Biochemist: The target is a DinB-like domain-containing protein from Cytophagales: MTTELITQLWQFNQGAASGAIRKLTPENFRNRLTPETASAGFVALHSAEIMHRLATMLFGRELGIELQAVGGVSDDGKLLDLAAVKQLVEDSYAMIADHIQQTSDTQWAERVQSPFGEVSRLQLLTFLMHHNSYHAGQIAQAIKKGKEFAL

The starting antibody Fv, numbered sequentially along its heavy (H:) and light (L:) chains, is: VH: QVHLVQSGAEVKEPGSSVTVSCKASGGDFYMYTYSWVRQAPGQGLEWMGGIFPALSVATSAQRFQGRVTFTADESTTTVYMDLSSLRSDDTAVYYCAREYDPRDDQFHPFDFLGFGSWGQGTLVTVSS VL: EIVMTQSPATLSLSSGERATLSCRASRSIGNKLAWYQQKPGQAPRLLIYDASSRATGFSARFAGSGSGTEFTLTISSLQSEDSAIYYCQQLYDQQPLTFGQGTKVEIK

Backbone model:
């Protein structure tokens, strides 16, 4: 019952964010709101990578990817593979969905370690949902109002 | 960048409590952690704990547990430190600080890089 | 608790010299180390994050290096405005976050 509700929330989170990701094209994925902010494509990569990083805390999963957009890494305009980024976002959502379905109702209240202290597994997943939505908004604005800058 | 303005200096009696406020402006409030760091006269820096408004979660260094409470008010973009049972060795400058974001446009969960924005400090003197 | 130990306690040098400050962690912290500069009467300023990345507003004269348990801050061509206390901080473990005791840099 708890897991069923959380599965529905995760599906909504993916659905809500997917519009911005689908709108990424070769013509717009380098768009930034300012020269100092990250491009839409880099933010999409960052979002996928944080899903993998948080899965290590949430579910004990091994980190199975190299992190390129986490830990204070600058978006210096390096060429991203847009198709690979879009695929990683999709695969990351599916990976979390699989772990949610394997998590029992009582495990959602259990405490896990995070850099800002112990939080419940549910709190940390809720935070990840918010993180995904926050960055979807940034991607949408960069596509709509941003432009490519010479770096 | 976020600008942090703290409440003014306080003189307190032993056994009393103090509340120090820290108002954030010019940056993202909700999605960043805020820490409190104190510095006794002539001494180094001591992290006391902090709060993450987005998760409504606070943590404190073990030596302050039971005496310190961290809260946040999103409507005023202000974080608070409440320290109780004051004693003379609590005399210090109390700083609030927000975690650093080098791009100032991306939320970096769980990637504490340091404290990039600091309040001006609040002197709390506990009379002997 | 991870103990951060800085050396030397005071470093007194002439203008133009190279300053080398050391910070040792009691356990491996990867690259999760920051350096701060604090001048009298002021709040600390973030100087270096992730052991070697320079924060905005500091010149290339400031360079951080190291990983694991051993870290170094180097100030090339020391200038009068660099006179301050420098603190290292580990950001690996919030139980609690800890600072070194500081290294005072003085210009003769």
């Amino acid at each position: 019952m708890t897991t069923e509700l959380i599965t529905q929330l995760w599906q909504f989170n993916q659905g809500a964010a997917s519009g911005a990701i689908r709108k990424l094209t070769p013509e717009n994925f380098r768009n930034r709101l300012t020269p100092e902010t990250a491009s839409a494509g880099f933010v999409a990569l960052h979002s996928a990578e944080i899903m993998h990083r948080l899965a290590t805390m949430l579910f004990g999963r091994e980190l199975g990817i190299e992190l390129q957009a986490v830990g204070g890494v600058s978006d210096d305009g390096k060429l991203l593979d847009l198709a690979a980024v879009k695929q990683l976002v999709e695969d990351s959502y599916a990976m979390i969905a699989d772990h949610i379905q394997q998590t029992s109702d009582t495990q959602w209240a259990e405490r896990v370690q995070s850099p800002f202290g112990e939080v419940s597994r549910l709190q940390l997943l809720t935070f990840l949902m918010h993180h995904n939505s926050y960055h979807a908004g940034q991607i949408a604005q960069a596509i709509k109002k941003g432009k490519e800058f010479a770096l | 960048q976020v600008h942090l303005v703290q409440s003014g200096a306080e003189v307190k009696e032993p056994g009393s409590s103090v509340t120090v406020s820290c108002k954030a402006s010019g940056g993202d409030f909700y999605m960043y952690t805020y820490s409190w760091v104190r510095q006794a006269p002539g001494q180094g820096l001591e992290w006391m704990g902090g709060i993450f408004p987005a998760l409504s979660v606070a943590t404190s260094a073990q030596r302050f547990q039971g005496r310190v409470t961290f809260t946040a008010d999103e409507s005023t973009t202000t974080v608070y430190m409440d320290l109780s049972s004051l004693r003379s060795d609590d005399t210090a400058v109390y700083y609030c600080a927000r975690e650093y974001d080098p791009r100032d446009d991306q939320f970096h969960p769980f990637d504490f890089l340091g404290f990039g924005s600091w309040g001006q400090g609040t002197l709390v003197t506990v009379s002997s | 608790e991870i103990v951060m130990t800085q050396s030397p306690a005071t470093l007194s040098l002439s203008s133009g010299e190279r300053a080398t400050l050391s910070c040792r962690a009691s356990r491996s912290i990867g690259n999760k180390l920051a350096w701060y500069q604090q001048k009298p009467g002021q709040a600390p300023r973030l100087l270096i994050y992730d052991a070697s990345s320079r924060a905005t507003g500091f010149s290339a004269r400031f360079a951080g290096s190291g990983s694991g348990t051993e870290f170094t801050l180097t100030i090339s061509s020391l200038q009068s405005e660099d006179s301050a206390i420098y603190y290292c901080q580990q950001l690996y473990d919030q139980q609690p976050l800890t600072f070194g005791q500081g290294t005072k840099v003085e210009i003769k």

Structural biologist: All the structures and binding effects here are predicted; none is measured.

Biochemist: Suppose H:F107H were present in CDR-H3. Would the Fv become a poorer binder?

Structural biologist: No, it is predicted to be about as good, so the starting design stays the baseline. Phenylalanine meets the target's F127, H131 and Y134, and its backbone hydrogen-bonds to H46. Histidine rests against H46 and H135 instead, apparently an even trade.

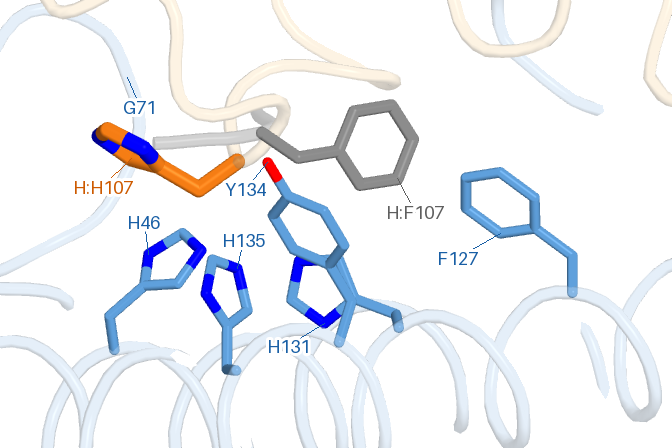
H:F107H near target H46, H131, Y134 and H135, with the old side chain gray, the new one orange and target residues blue. The close-ups each come from a single predicted structure, whose polar contacts are dashed; only those that persist from model to model count as bonds in the text.

Biochemist: Would the H:Q106L variant, next door, outcompete the baseline?

Structural biologist: Yes, the prediction says it would, and it becomes the baseline. Glutamine lies against the target's H135, whereas leucine reaches F42, V43 and H46. That largely nonpolar patch probably suits a hydrocarbon better than an amide.

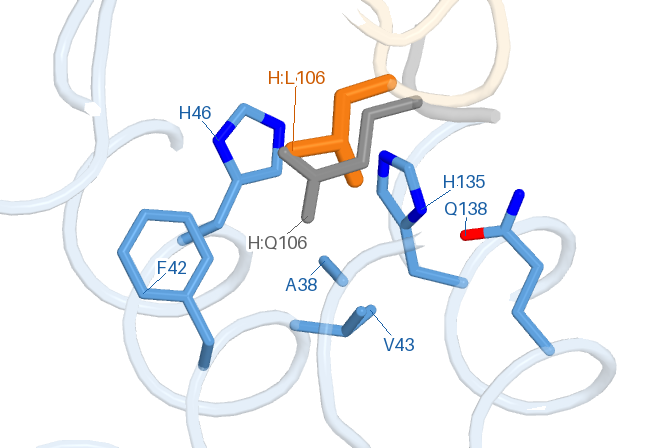
H:Q106L with target F42, V43, H46 and H135.

Biochemist: In the model, does H:T33A in CDR-H1 tighten or loosen the complex?

Structural biologist: Neither, so the baseline stands. Both side chains touch the target's F116, suggesting that threonine's hydroxyl and extra methyl add little.

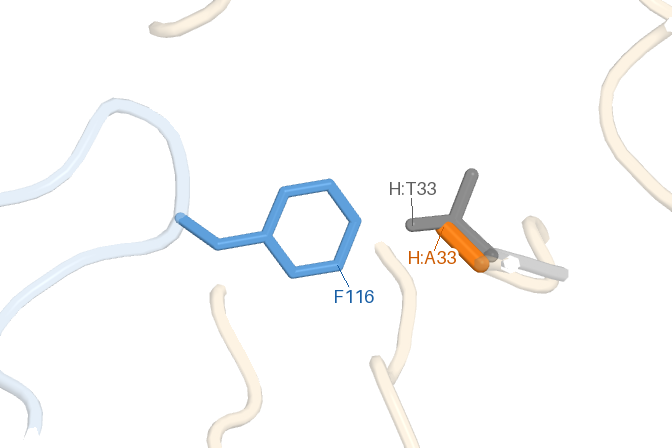
H:T33A beside target F116.

Biochemist: Tell me whether H:L113F in CDR-H3 leaves binding better or worse.

Structural biologist: Worse, by prediction. Leucine covers the target's G71 and G72, while phenylalanine keeps only G71. Glycines expose their backbone, and a rigid ring may fit this loop less closely.

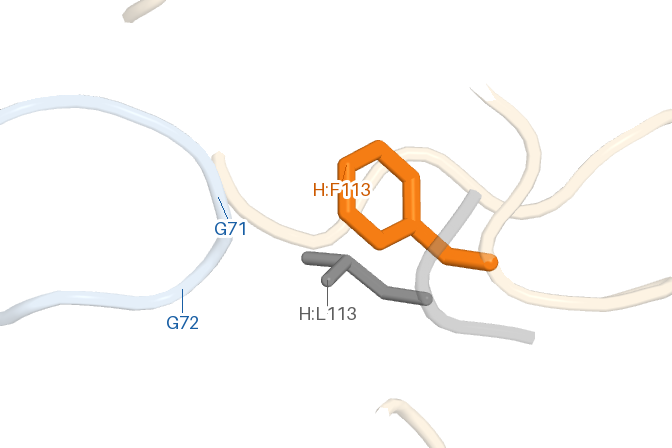
H:L113F with target G71 and G72.

Biochemist: Suppose we had H:L113K instead. Would that make a poorer binder?

Structural biologist: Yes, a far poorer one in the model. Lysine hydrogen-bonds to the backbone of target G71, but leucine's snug contact with both glycines is lost and the Fv shifts. One polar bond seems unable to replace that fit.

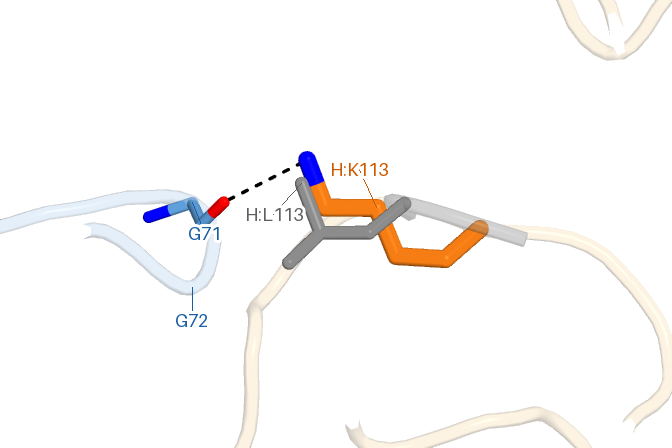
H:L113K with target G71 and G72.

Biochemist: Would the H:F107W variant outcompete the baseline?

Structural biologist: No, it is expected to lose badly. In this baseline, phenylalanine sits against the target's H131 and Y134, with backbone hydrogen bonds to H46 and H131. Tryptophan only grazes H46. Since histidine was tolerated, the double ring is probably too large.

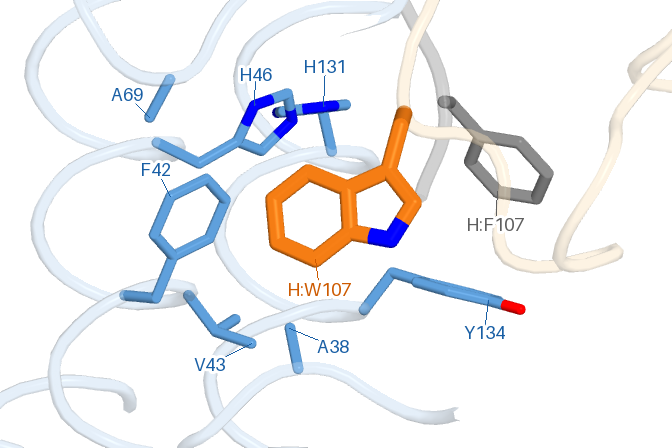
H:F107W near target H46, H131 and Y134.

Biochemist: Does H:F112H, also in CDR-H3, tighten or loosen the modelled complex?

Structural biologist: It loosens it. Phenylalanine lies against the target's F116, while histidine turns to P115 and hydrogen-bonds to its backbone. The contact between two nonpolar rings appears to be worth more.

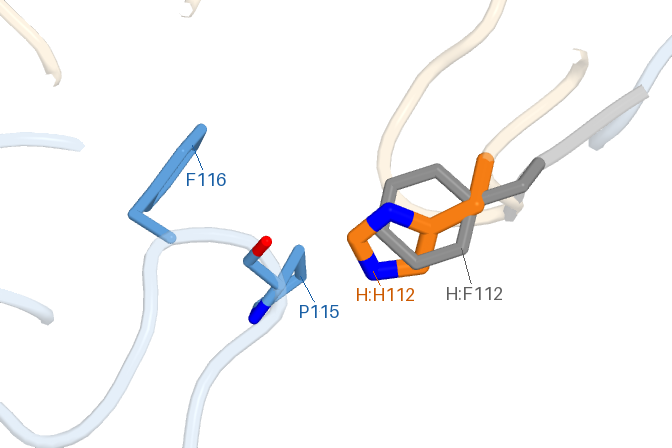
H:F112H with target P115 and F116.

Biochemist: Is binding better or worse with H:F110Y in the same loop?

Structural biologist: Far worse, as computed. Phenylalanine nestles among the target's L54, M57, S114, P115 and F116, with a backbone hydrogen bond to R53. Tyrosine keeps only L54 and F116 of those, moving toward I50, F127 and H131 as the Fv repositions. The mostly nonpolar pocket likely has no room or partner for a hydroxyl.

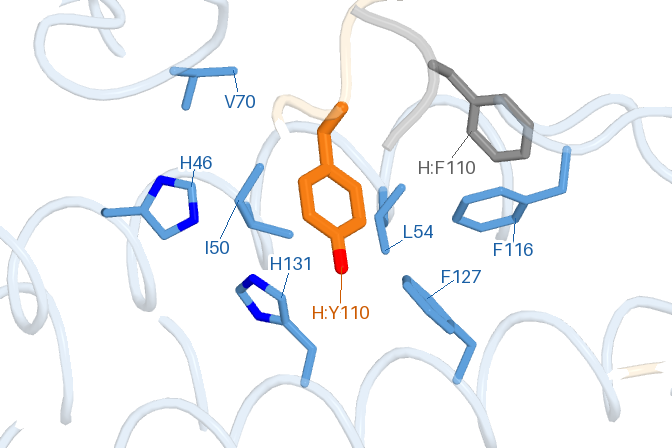
H:F110Y among target I50, L54, F116, F127 and H131.

Biochemist: Suppose CDR-H2 carried H:A58I. Would binding suffer?

Structural biologist: Yes, the model says so. Alanine just brushes the target's F116, and isoleucine finds no lasting partner. Nearby H:A54 and H:L55 lose contacts with target F127 and L124, so the bulk may disturb the loop.

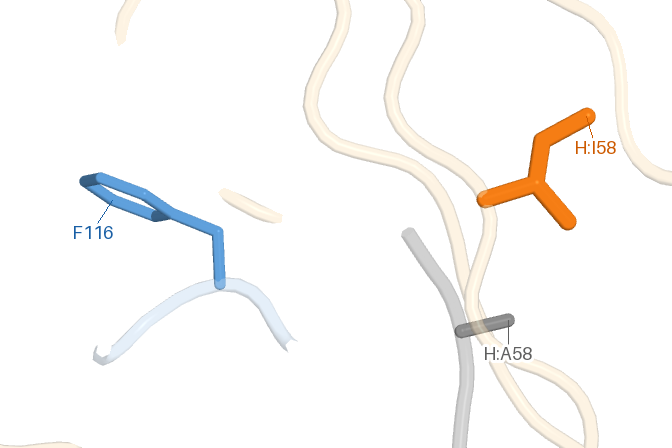
H:A58I near target F116.

Biochemist: Would the H:L55F variant, in that same loop, outcompete the baseline?

Structural biologist: No, it is predicted to lose. Leucine touches the target's V119, Q123, L124 and F127, and its backbone hydrogen-bonds to Q123. Phenylalanine retains only side contacts with Q123 and F127, and the Fv moves. Shape seems to matter here as well as hydrophobicity.

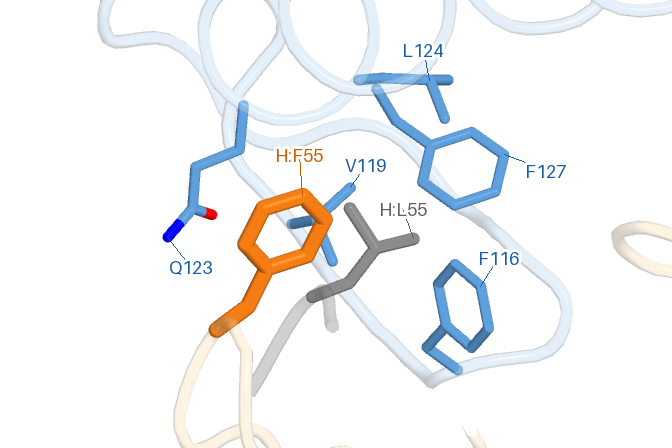
H:L55F with target V119, Q123, L124 and F127.

Biochemist: And does H:L55K tighten or loosen the complex?

Structural biologist: It loosens the modelled complex drastically. The Fv cannot be placed reliably, so there are no new contacts to interpret. Presumably a charge is costly on the largely greasy patch that leucine covers.

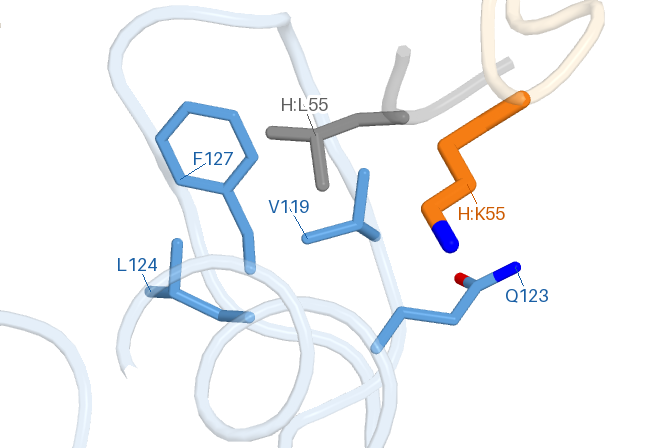
H:L55K with target V119, Q123, L124 and F127.

Biochemist: Tell me whether H:G50D, at the start of CDR-H2, makes binding better or worse.

Structural biologist: Far worse, in the prediction. Glycine sits at the fringe of the target's F116. Aspartate makes no consistent target contact, the Fv shifts, and H:T33 loses F116. A carboxylate probably crowds this spot, with nothing to offset its charge.

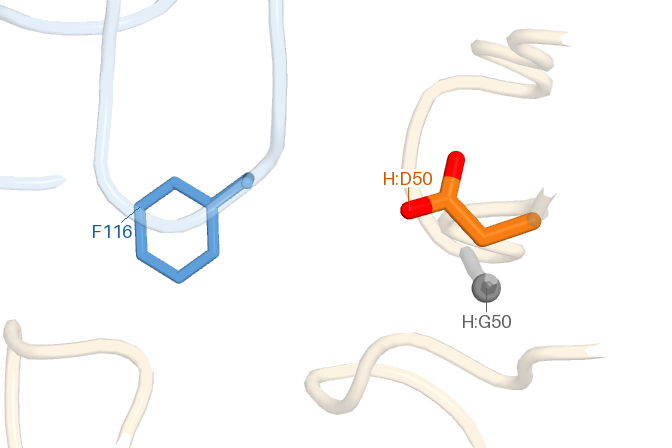
H:G50D near target F116.

Biochemist: Suppose L:Q94L were present in CDR-L3. Would the Fv become a poorer binder?

Structural biologist: No, it is predicted to be a better one, and this becomes the baseline, with H:Q106L retained. Glutamine only skims the target's P115, while leucine settles against F116, plausibly burying more of that ring. H:R103 also gains a hydrogen bond to the backbone of target P35.

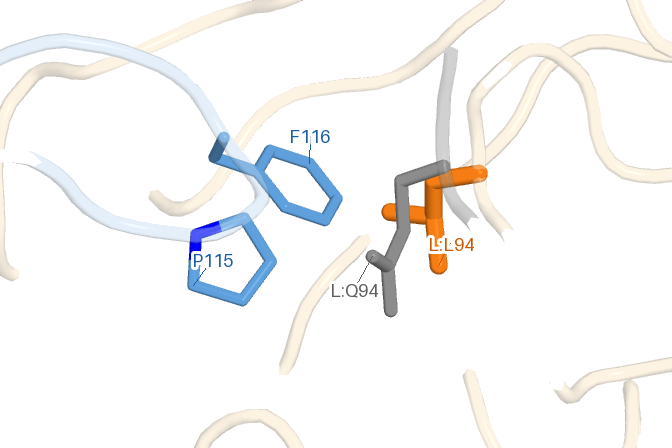
L:Q94L with target P115 and F116.

Biochemist: Would the H:H108F variant, back in CDR-H3, outcompete that baseline?

Structural biologist: No, it is expected to lose. Histidine touches the target's G71 and hydrogen-bonds to its backbone. Phenylalanine cannot make that bond and turns to I50, R53 and L54. The new packing apparently does not repay the lost polar anchor.

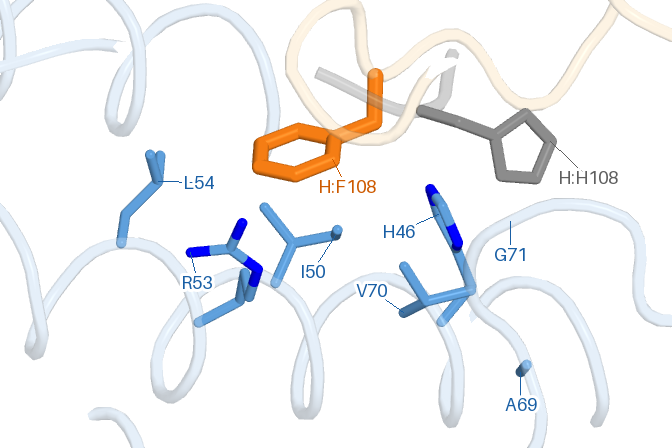
H:H108F near target I50, R53, L54 and G71.

Biochemist: In the model, does H:R103G in that loop tighten or loosen the complex?

Structural biologist: It loosens it. Arginine sits near the like charge of the target's R32, but it also bonds to the P35 backbone and lies along T37 and A38. Glycine hardly reaches T37, and H:D105 loses its hydrogen bond to target Y134. Those losses, perhaps with added loop flexibility, seem to outweigh any relief from repulsion.

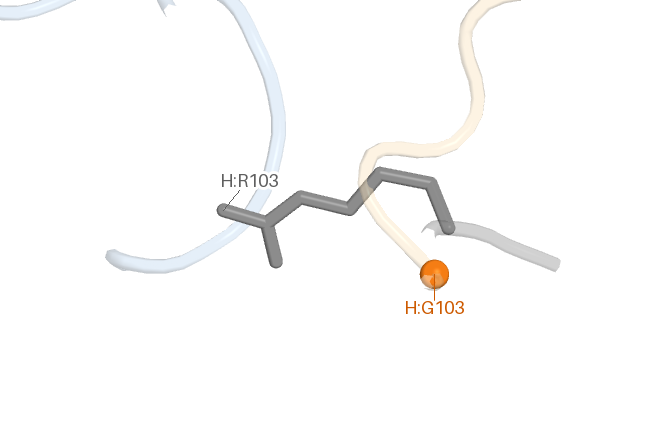
H:R103G, with the old binder laid onto the new pose and no target residue close enough to draw.

Biochemist: Does H:V57Y in CDR-H2 leave binding better or worse?

Structural biologist: Far worse, by prediction. Valine fits against the target's F116 and V119. Tyrosine reaches G117 and E118 instead, the Fv is displaced, and H:F52 loses target F127. The ring looks too big for valine's niche.

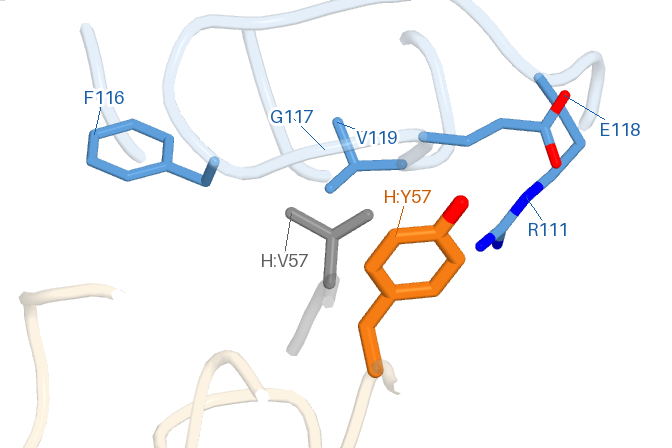
H:V57Y with target F116, G117, E118 and V119.

Biochemist: Which design comes out best overall?

Structural biologist: The one combining H:Q106L and L:Q94L, predicted to bind far better than the start, with a confidently modelled interface: VH: QVHLVQSGAEVKEPGSSVTVSCKASGGDFYMYTYSWVRQAPGQGLEWMGGIFPALSVATSAQRFQGRVTFTADESTTTVYMDLSSLRSDDTAVYYCAREYDPRDDLFHPFDFLGFGSWGQGTLVTVSS VL: EIVMTQSPATLSLSSGERATLSCRASRSIGNKLAWYQQKPGQAPRLLIYDASSRATGFSARFAGSGSGTEFTLTISSLQSEDSAIYYCQQLYDLQPLTFGQGTKVEIK

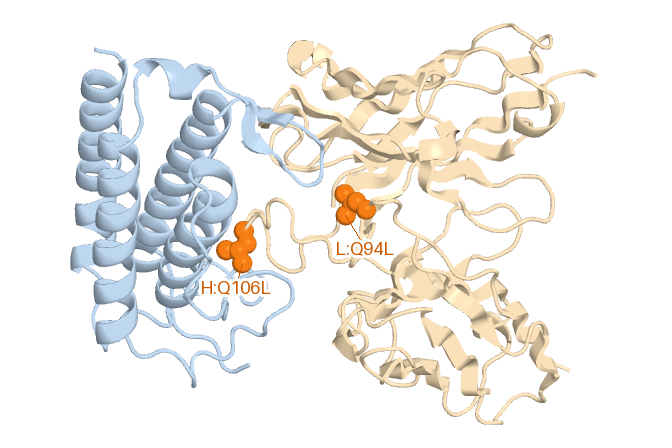
The whole final complex, with the target pale blue, the binder pale orange and side chains that differ from the start as orange spheres.

Biochemist: So what does this target want from a binder?

Structural biologist: The predictions favor closely fitted nonpolar side chains. Leucine suits H:106, against target F42 and V43, and L:94, against target F116; both replace glutamines. It also suits H:55, on the target's V119, L124 and F127, and H:113, over its glycine loop. Phenylalanine is favored at H:110, in the pocket by target L54 and M57, and at H:112, beside F116. H:107 accepts phenylalanine or histidine, H:57 prefers compact valine, and H:33 takes threonine or alanine.

The models also favor keeping H:H108 and H:R103, which hydrogen-bond to target backbone, and keeping H:50 and H:58 small. They argue against charges at H:50, H:55 and H:113, a hydroxyl on the ring at H:110, and larger aromatics at H:55, H:57, H:107 and H:113. Hydrophobicity appears to help only where the shape fits and no useful polar anchor is lost.